Sequence variants of a nanobody against a Brevibacillus putative sterol carrier protein

The target was a putative sterol carrier protein from Brevibacillus: MLQELETLADRINQDPSTIEGWLAVYQFDVSGERGGTYQVRFCDNQVQVMEGNSNQAQCTLQLSDTNFAKLLRKQLNPTAAVMLGKIKIKGDITLALQLQRLLA

The starting nanobody (VHH), numbered sequentially along the chain, was: EVQLVESGGGLVQPGGSLRLSCAASGFTSSPVEMAWYRQAPGKGRELVAGIILNRYISYADSVKGRFTISRDNAKNTLYLQMNSLRPEDTAVYYCAAARMRGNTYTEDYHWGQGTLVTVSS

Modelled complex:
């Protein structure tokens, strides 16, 4: 899962106009065999991907490895996923749904 | 006490229309999410339509183009306009709401008691 997340971050960093003004740390708690704990930091018009939980996150999304893969491939609508319980959110739901600008 | 009260269900012929209402009361602040679910006989409860932050809307594929969700924040009321109704839309329709605690989303839904919609000749 880390490689897919890093690939997305690299694309955004090549044209960061879509994340202008974003300042947040997201955490993804991904369950399943391909899972793990990942953090994504938006700061200074850049996206940084990190493994683990060493930073304080304002928003944590909990989901399966299958649903995380779908989310990164734009095959899972974040709004529907929250409503259907496929994504559990701890923290700021506004930040969670802001991800739709990148992933929907 | 938090209460969600649905209304507007009834018997309607195929092709007809109904508008469901859900009056929400007892919330200390407006719910961040409101949604319509339905449960047909012998089936599980499924999401029909929902709105989060008065902005992010999702519809089940089976109702897209026929149903419209809307919310009147002044009246704290959720609506579902159902057009072009089909027999497979027959179900009990439930209103659901979730709230913010500060900037933190709580995932505990509050549920209404439901309103029956029957689509039959």
């Amino acid at each position: 899962m880390l490689q897919e997340l890093e690939t997305l971050a690299d694309r955004i960093n090549q044209d960061p106009s879509t994340i202008e003004g974003w300042l947040a740390v997201y955490q993804f708690d991904v369950s399943g065999e391909r899972g793990g704990t990942y953090q994504v930091r938006f700061c200074d018009n850049q996206v940084q991907v990190m493994e683990g939980n060493s930073n304080q996150a304002q928003c944590t999304l909990q989901l399966s490895d299958t649903n995380f893969a779908k989310l990164l491939r734009k095959q899972l609508n974040p709004t529907a996923a929250v409503m259907l319980g496929k994504i559990k959110i701890k923290g700021d739901i506004t930040l969670a749904l802001q991800l739709q600008r990148l992933l929907a | 006490e938090v209460q969600l009260v649905e209304s507007g269900g009834g018997l309607v012929q195929p092709g007809g229309s109904l508008r469901l209402s859900c009056a929400a009361s007892g919330f200390t602040s407006s719910p961040v999410e409101m949604a319509w679910y339905r449960q047909a006989p012998g089936k599980g409860r499924e999401l029909v339509a929902g709105i989060i932050l008065n902005r992010y809307i999702s519809y089940a594929d089976s109702v897209k183009g026929r149903f419209t969700i809307s919310r009147d924040n002044a009246k704290n009321t959720l609506y579902l306009q159902m057009n072009s109704l089909r027999p497979e839309d027959t179900a009990v329709y439930y209103c659901a709401a979730a709230r913010m605690r500060g900037n933190t989303y709580t995932e505990d839904y509050h549920w209404g008691q439901g309103t029956l919609v029957t689509v039959s000749s």

All structures and binding outcomes here came from computational prediction, and none was measured.

The first candidate carried G50V in CDR2, and its predicted binding resembled that of the parent sequence (the best design so far, here the starting one). G50 had only grazed target M83. The valine made similarly faint contact with target Q75, with the binder sitting in a different pose. The added side chain seemed to find nothing substantial to pack against, and the glycine stayed.

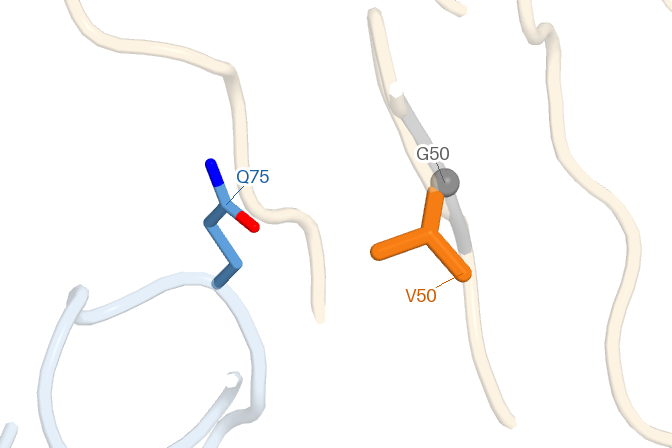
G50V near target Q75, with the old binder laid onto the new pose, the old side chain in gray, the new one in orange and the target in blue. Dashes in these pictures mark polar contacts in a single prediction; a bond that most other predictions lack is treated as absent in the text.

With I52Y in CDR2, the binder's predicted affinity fell sharply. I52 had nestled against target T79, V82, M83 and L97, a largely hydrophobic patch on the helices. The variant could not be placed reliably on the target, so the tyrosine's contacts were unknown. A long ring with a polar tip was probably a poor fit where a compact aliphatic side chain had sat. The edit was dropped.

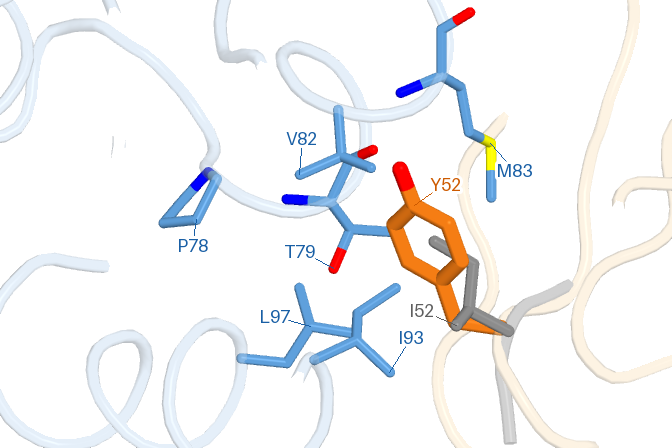
I52Y with target P78, T79, V82, M83, I93 and L97, the variant laid onto the earlier pose.

Compared with the parent sequence, the candidate carrying Y56R in CDR2 showed a large loss of predicted affinity. Y56 had lain against target T79 and L97, on the same patch as binder I52. No dependable pose emerged for the variant. Trading a flat aromatic surface for a flexible, charged chain likely cost nonpolar packing, and Y56 was kept.

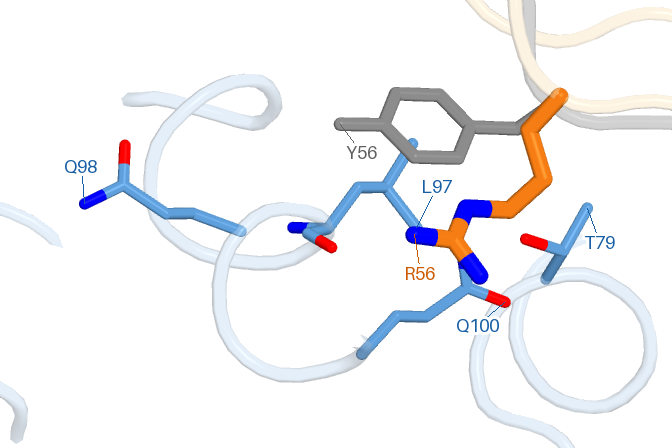
Y56R with target T79, L97, Q98 and Q100, the variant laid onto the earlier pose.

Modelled binding by the Y105H candidate, in CDR3, was on a par with that of the parent sequence. Y105 had rested on target V82 and I93, while the smaller, more polar histidine only just reached V82. The contacts did not explain why that lost packing cost so little. The tyrosine was left in place.

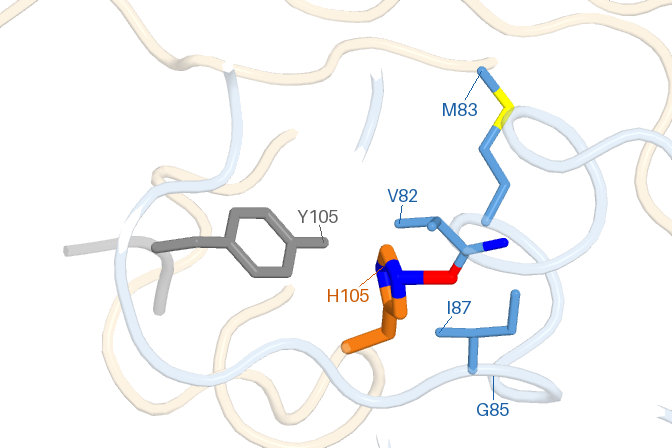
Y105H with target V82, M83, G85 and I87, the old binder laid onto the new pose.

Where I51L was made in CDR2, computed affinity dropped. I51 had only brushed target M83, and the variant's placement was uncertain, so the contacts did not explain the loss. This position usually points into a nanobody's core, where a change in branching might have disturbed the support for CDR2. The isoleucine remained.

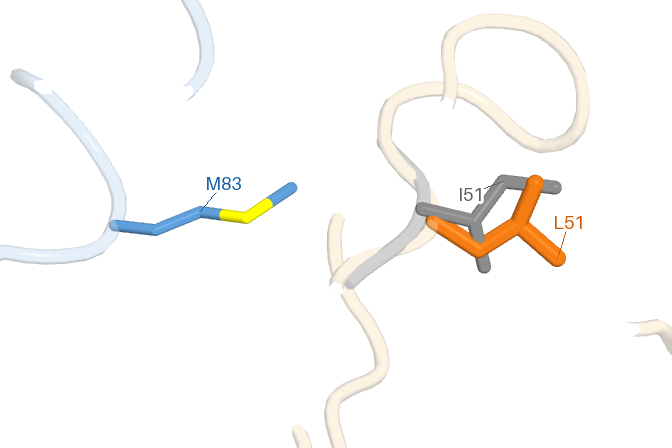
I51L with target M83, the variant laid onto the earlier pose.

Relative to the parent sequence, the binder with Y109S in CDR3 showed little change in predicted affinity. Y109 had formed a hydrogen bond to the backbone of target M83, whereas the much shorter serine made no consistent contact. That bond apparently contributed little overall, as can happen when water serves the same groups about equally well. With no gain, the edit was not carried forward.

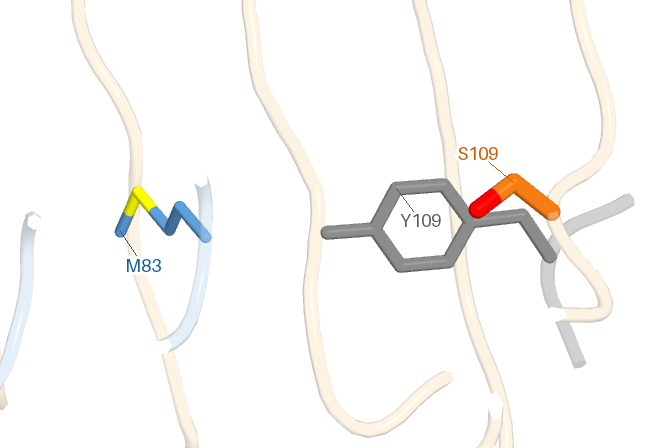
Y109S beside target M83.

Predicted binding by the Y56D candidate trailed that of the parent sequence. The edit removed the CDR2 ring that had covered target T79 and L97, and left no trustworthy pose. Since side chains of both charges had now done worse here, the likelier cause was the loss of nonpolar surface rather than the sign of the charge. Y56 stayed again.

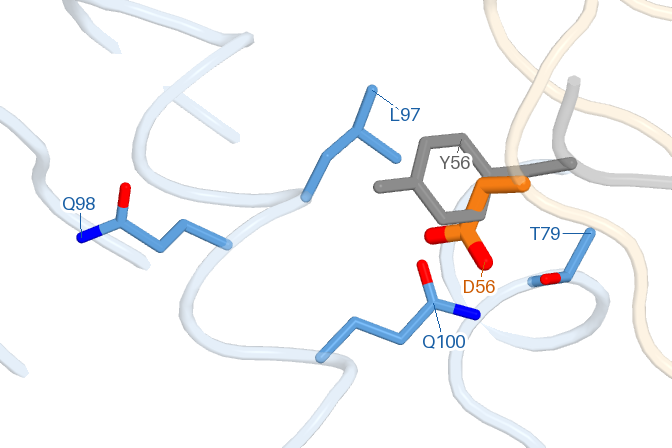
Y56D with target T79, L97, Q98 and Q100.

With N103K in CDR3, expected affinity held about level. N103 had skimmed G91 in a target loop, and the lysine skimmed both G91 and D92. A lysine near an aspartate can form a salt bridge, but here the contact was only glancing, which may be why it brought no benefit. The edit was set aside.

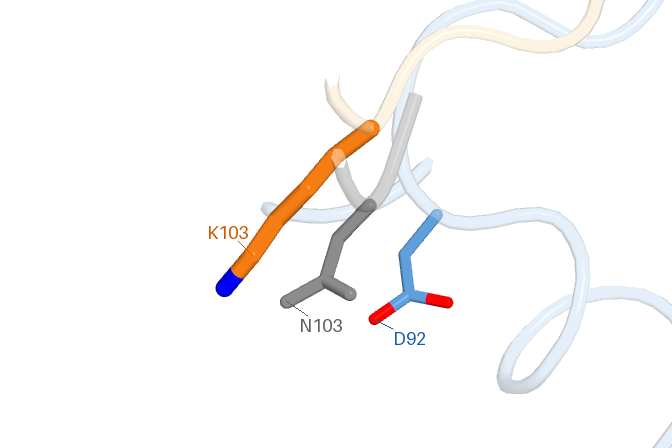
N103K near target D92.

Against the parent sequence, the candidate carrying V32I in CDR1 showed essentially no change in predicted affinity. V32 had been just within reach of target I93, and the isoleucine, one carbon larger, packed against it properly. The two hydrophobic side chains were chemically well matched, but the added contact was apparently too small to matter. V32 was retained.

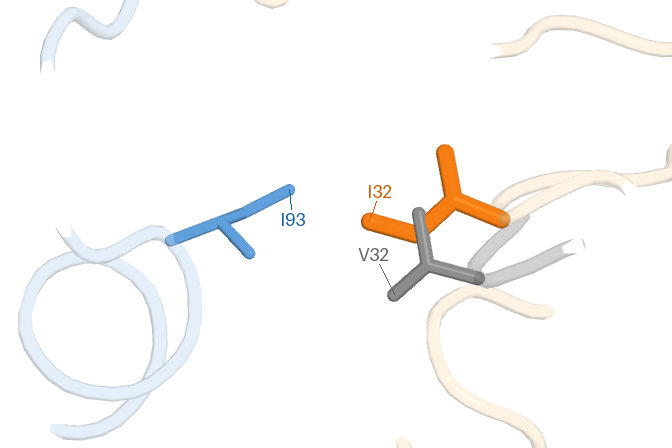
V32I beside target I93.

Computed binding by the E107D candidate, in CDR3, was close to that of the parent sequence. E107 had made marginal contact with target K88, and the shorter aspartate had no lasting partner on the target. This suggested that the pairing of glutamate and lysine had been worth little. The parent sequence was unchanged.

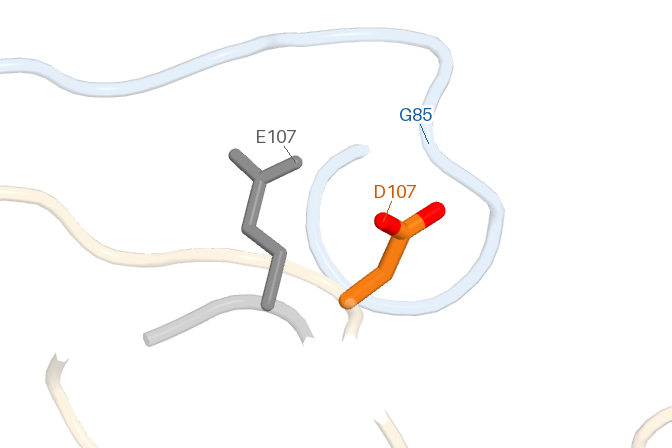
E107D near target G85, with the old binder laid onto the new pose.

Where L53Y was made in CDR2, the binder's modelled affinity declined. L53 had sat against T94 on a target helix, and the variant's pose was too uncertain to assign contacts to the tyrosine. As at neighbouring position 52, a bulky, rigid ring may not have fitted a space that suited an aliphatic side chain. The leucine was kept.

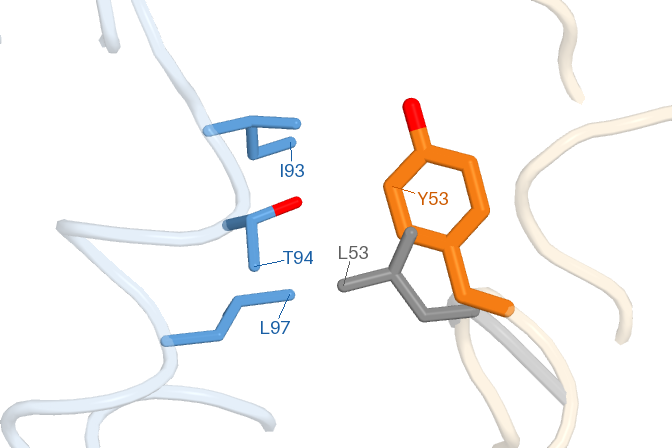
L53Y with target I93, T94 and L97.

In comparison to the parent sequence, the binder carrying E107A in CDR3 showed a gain in predicted affinity. In place of the glutamate's faint contact with target K88, the alanine packed against target M83. Other parts of the loop engaged as well: binder T104 now lay on target K88 and K90, and the backbone of binder Y105 formed a hydrogen bond with the backbone of target I89.

Since aspartate had made no difference at this position, modest shortening alone did not seem to be enough. An acidic group is costly to bury beside a methionine, and a small nonpolar residue plausibly let CDR3 settle along the target's strand. The E107A candidate became the parent sequence.

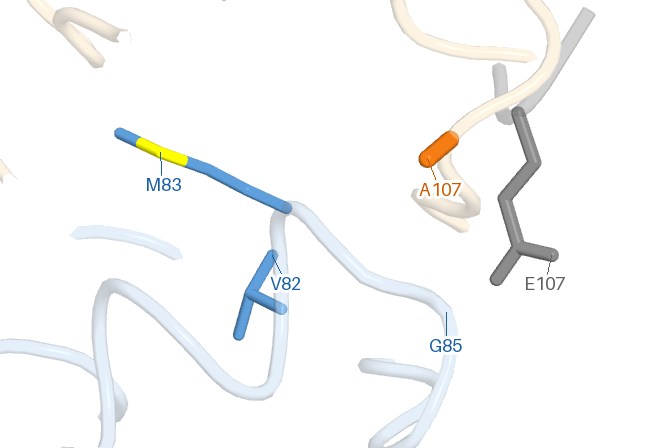
E107A with target V82, M83 and G85, the old binder laid onto the new pose.

The next candidate combined N103D and T104W in CDR3, and its predicted binding surpassed that of the parent sequence. In the parent, N103 had a backbone-to-backbone hydrogen bond with target G91. The aspartate kept that bond and also packed against target K90, bringing a negative charge near a positive one. T104 had touched target K88 and K90, while the tryptophan spread across Q62, K88, I89 and K90.

A broad indole ring suits a strand surface like this one, because the long hydrocarbon stems of lysines give it something to lie on. The edits arrived together, however, so this comparison could not assign the gain to either. Both were carried forward alongside E107A.

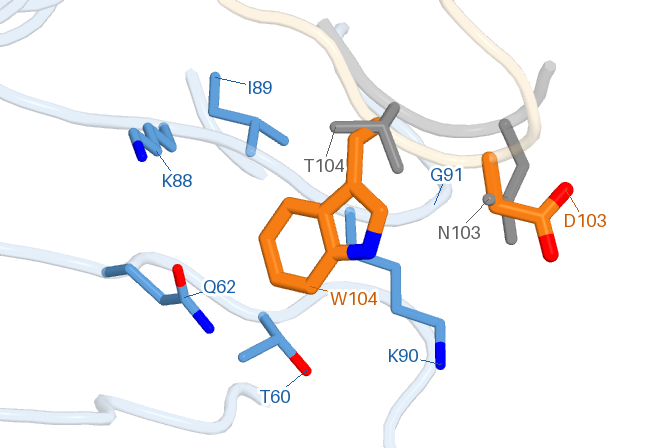
N103D and T104W with target T60, Q62, K88, I89, K90 and G91.

With D103N, which restored the asparagine while keeping W104, computed affinity fell. The backbone hydrogen bond to target G91 survived, but the packing against target K90 was lost. Aspartate and asparagine are nearly the same size, so attraction to the lysine was the likely difference. This candidate showed that D103 contributed when W104 was present, though it did not settle how much the tryptophan added by itself. D103 stayed.

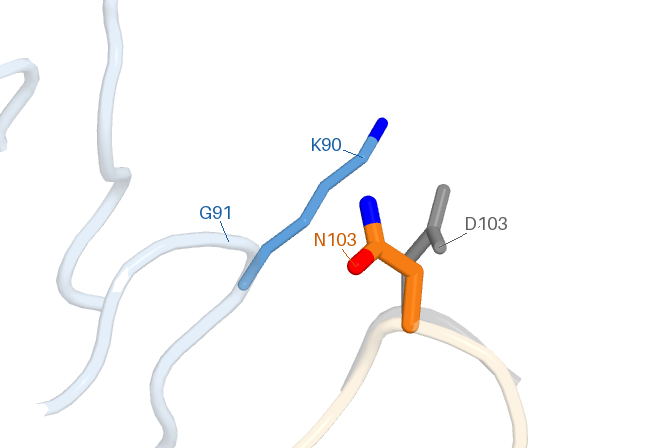
D103N with target K90 and G91.

Compared with the parent sequence, the candidate carrying T106I in CDR3 lost predicted affinity. T106 had leaned on target K88, whereas the isoleucine made no stable contact, and neighbouring binder A107 also lost its packing against target M83. Threonine and isoleucine both branch close to the backbone, so the extra bulk or the missing hydroxyl may have shifted this stretch of the loop. T106 was retained.

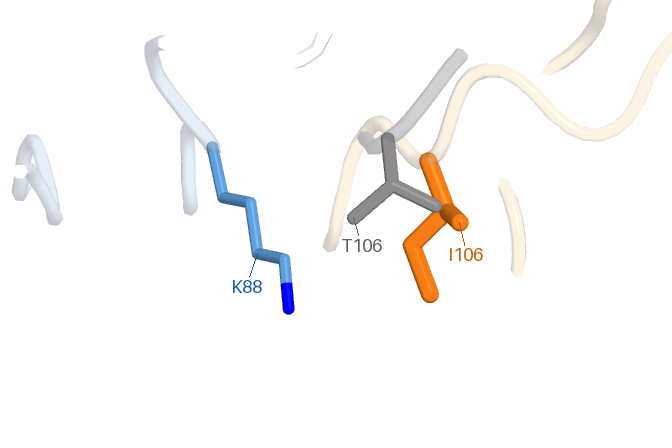
T106I beside target K88.

Modelled binding by the E33T candidate, in CDR1, exceeded that of the parent sequence. E33 had packed against target M83, which the threonine only grazed. Binder Y56 also lost its packing with target T79, as did binder A107 with target M83, so the contacts alone did not account for the gain. One possibility was that removing a charge from beside the hydrophobic patch made it less costly to exclude water there, much as suggested for E107A. The edit was kept.

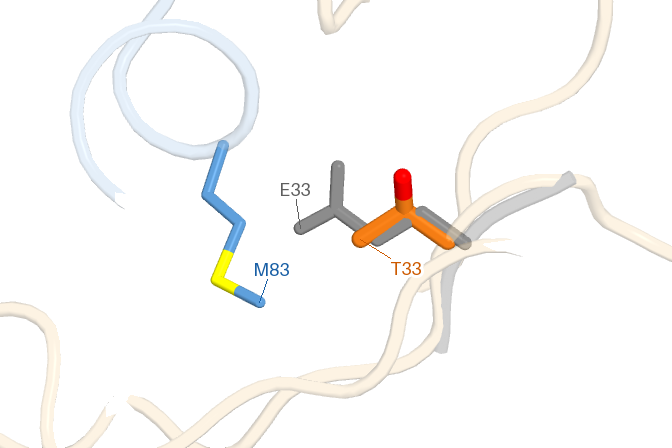
E33T beside target M83.

The best design overall carried E33T, N103D, T104W and E107A. Its predicted binding was far better than that of the starting nanobody, and its interface was modelled with confidence.

Its sequence was: EVQLVESGGGLVQPGGSLRLSCAASGFTSSPVTMAWYRQAPGKGRELVAGIILNRYISYADSVKGRFTISRDNAKNTLYLQMNSLRPEDTAVYYCAAARMRGDWYTADYHWGQGTLVTVSS

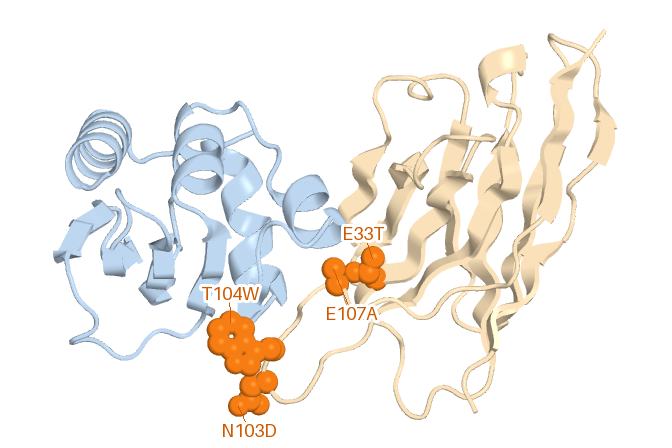
The whole final complex, with the target in pale blue, the binder in pale orange and the side chains that differ from the start as orange spheres.

Taken together, the predictions favored a binder that covered two neighbouring surfaces of this target. The first was the hydrophobic patch on the helices, around target V82, M83, L84, I93 and L97. Binder I52, L53 and Y56 sat there, supported by V32, L47, S58, M100 and Y105. Of the side chains tried, the predictions preferred aliphatic ones at binder positions 52 and 53, an aromatic ring at 56, and small uncharged ones at 33 and 107, near target M83.

The second surface was the target's strand and loop from K88 to G91, which CDR3 joined through backbone hydrogen bonds from binder positions 103 and 105. The favored arrangement had an acidic residue at 103 beside target K90 and a threonine at 106 against target K88. It also had a tryptophan at 104 lying across both lysines, although that residue's own share of the gain was not established.

The predictions argued against tyrosine at binder positions 52 and 53, a charge of either sign at 56, leucine at 51, isoleucine at 106, and acidic side chains at 33 and 107. The edits tried at 32, 50, 105 and 109 made little difference, so a contact gained or lost was not by itself a reliable guide to predicted affinity.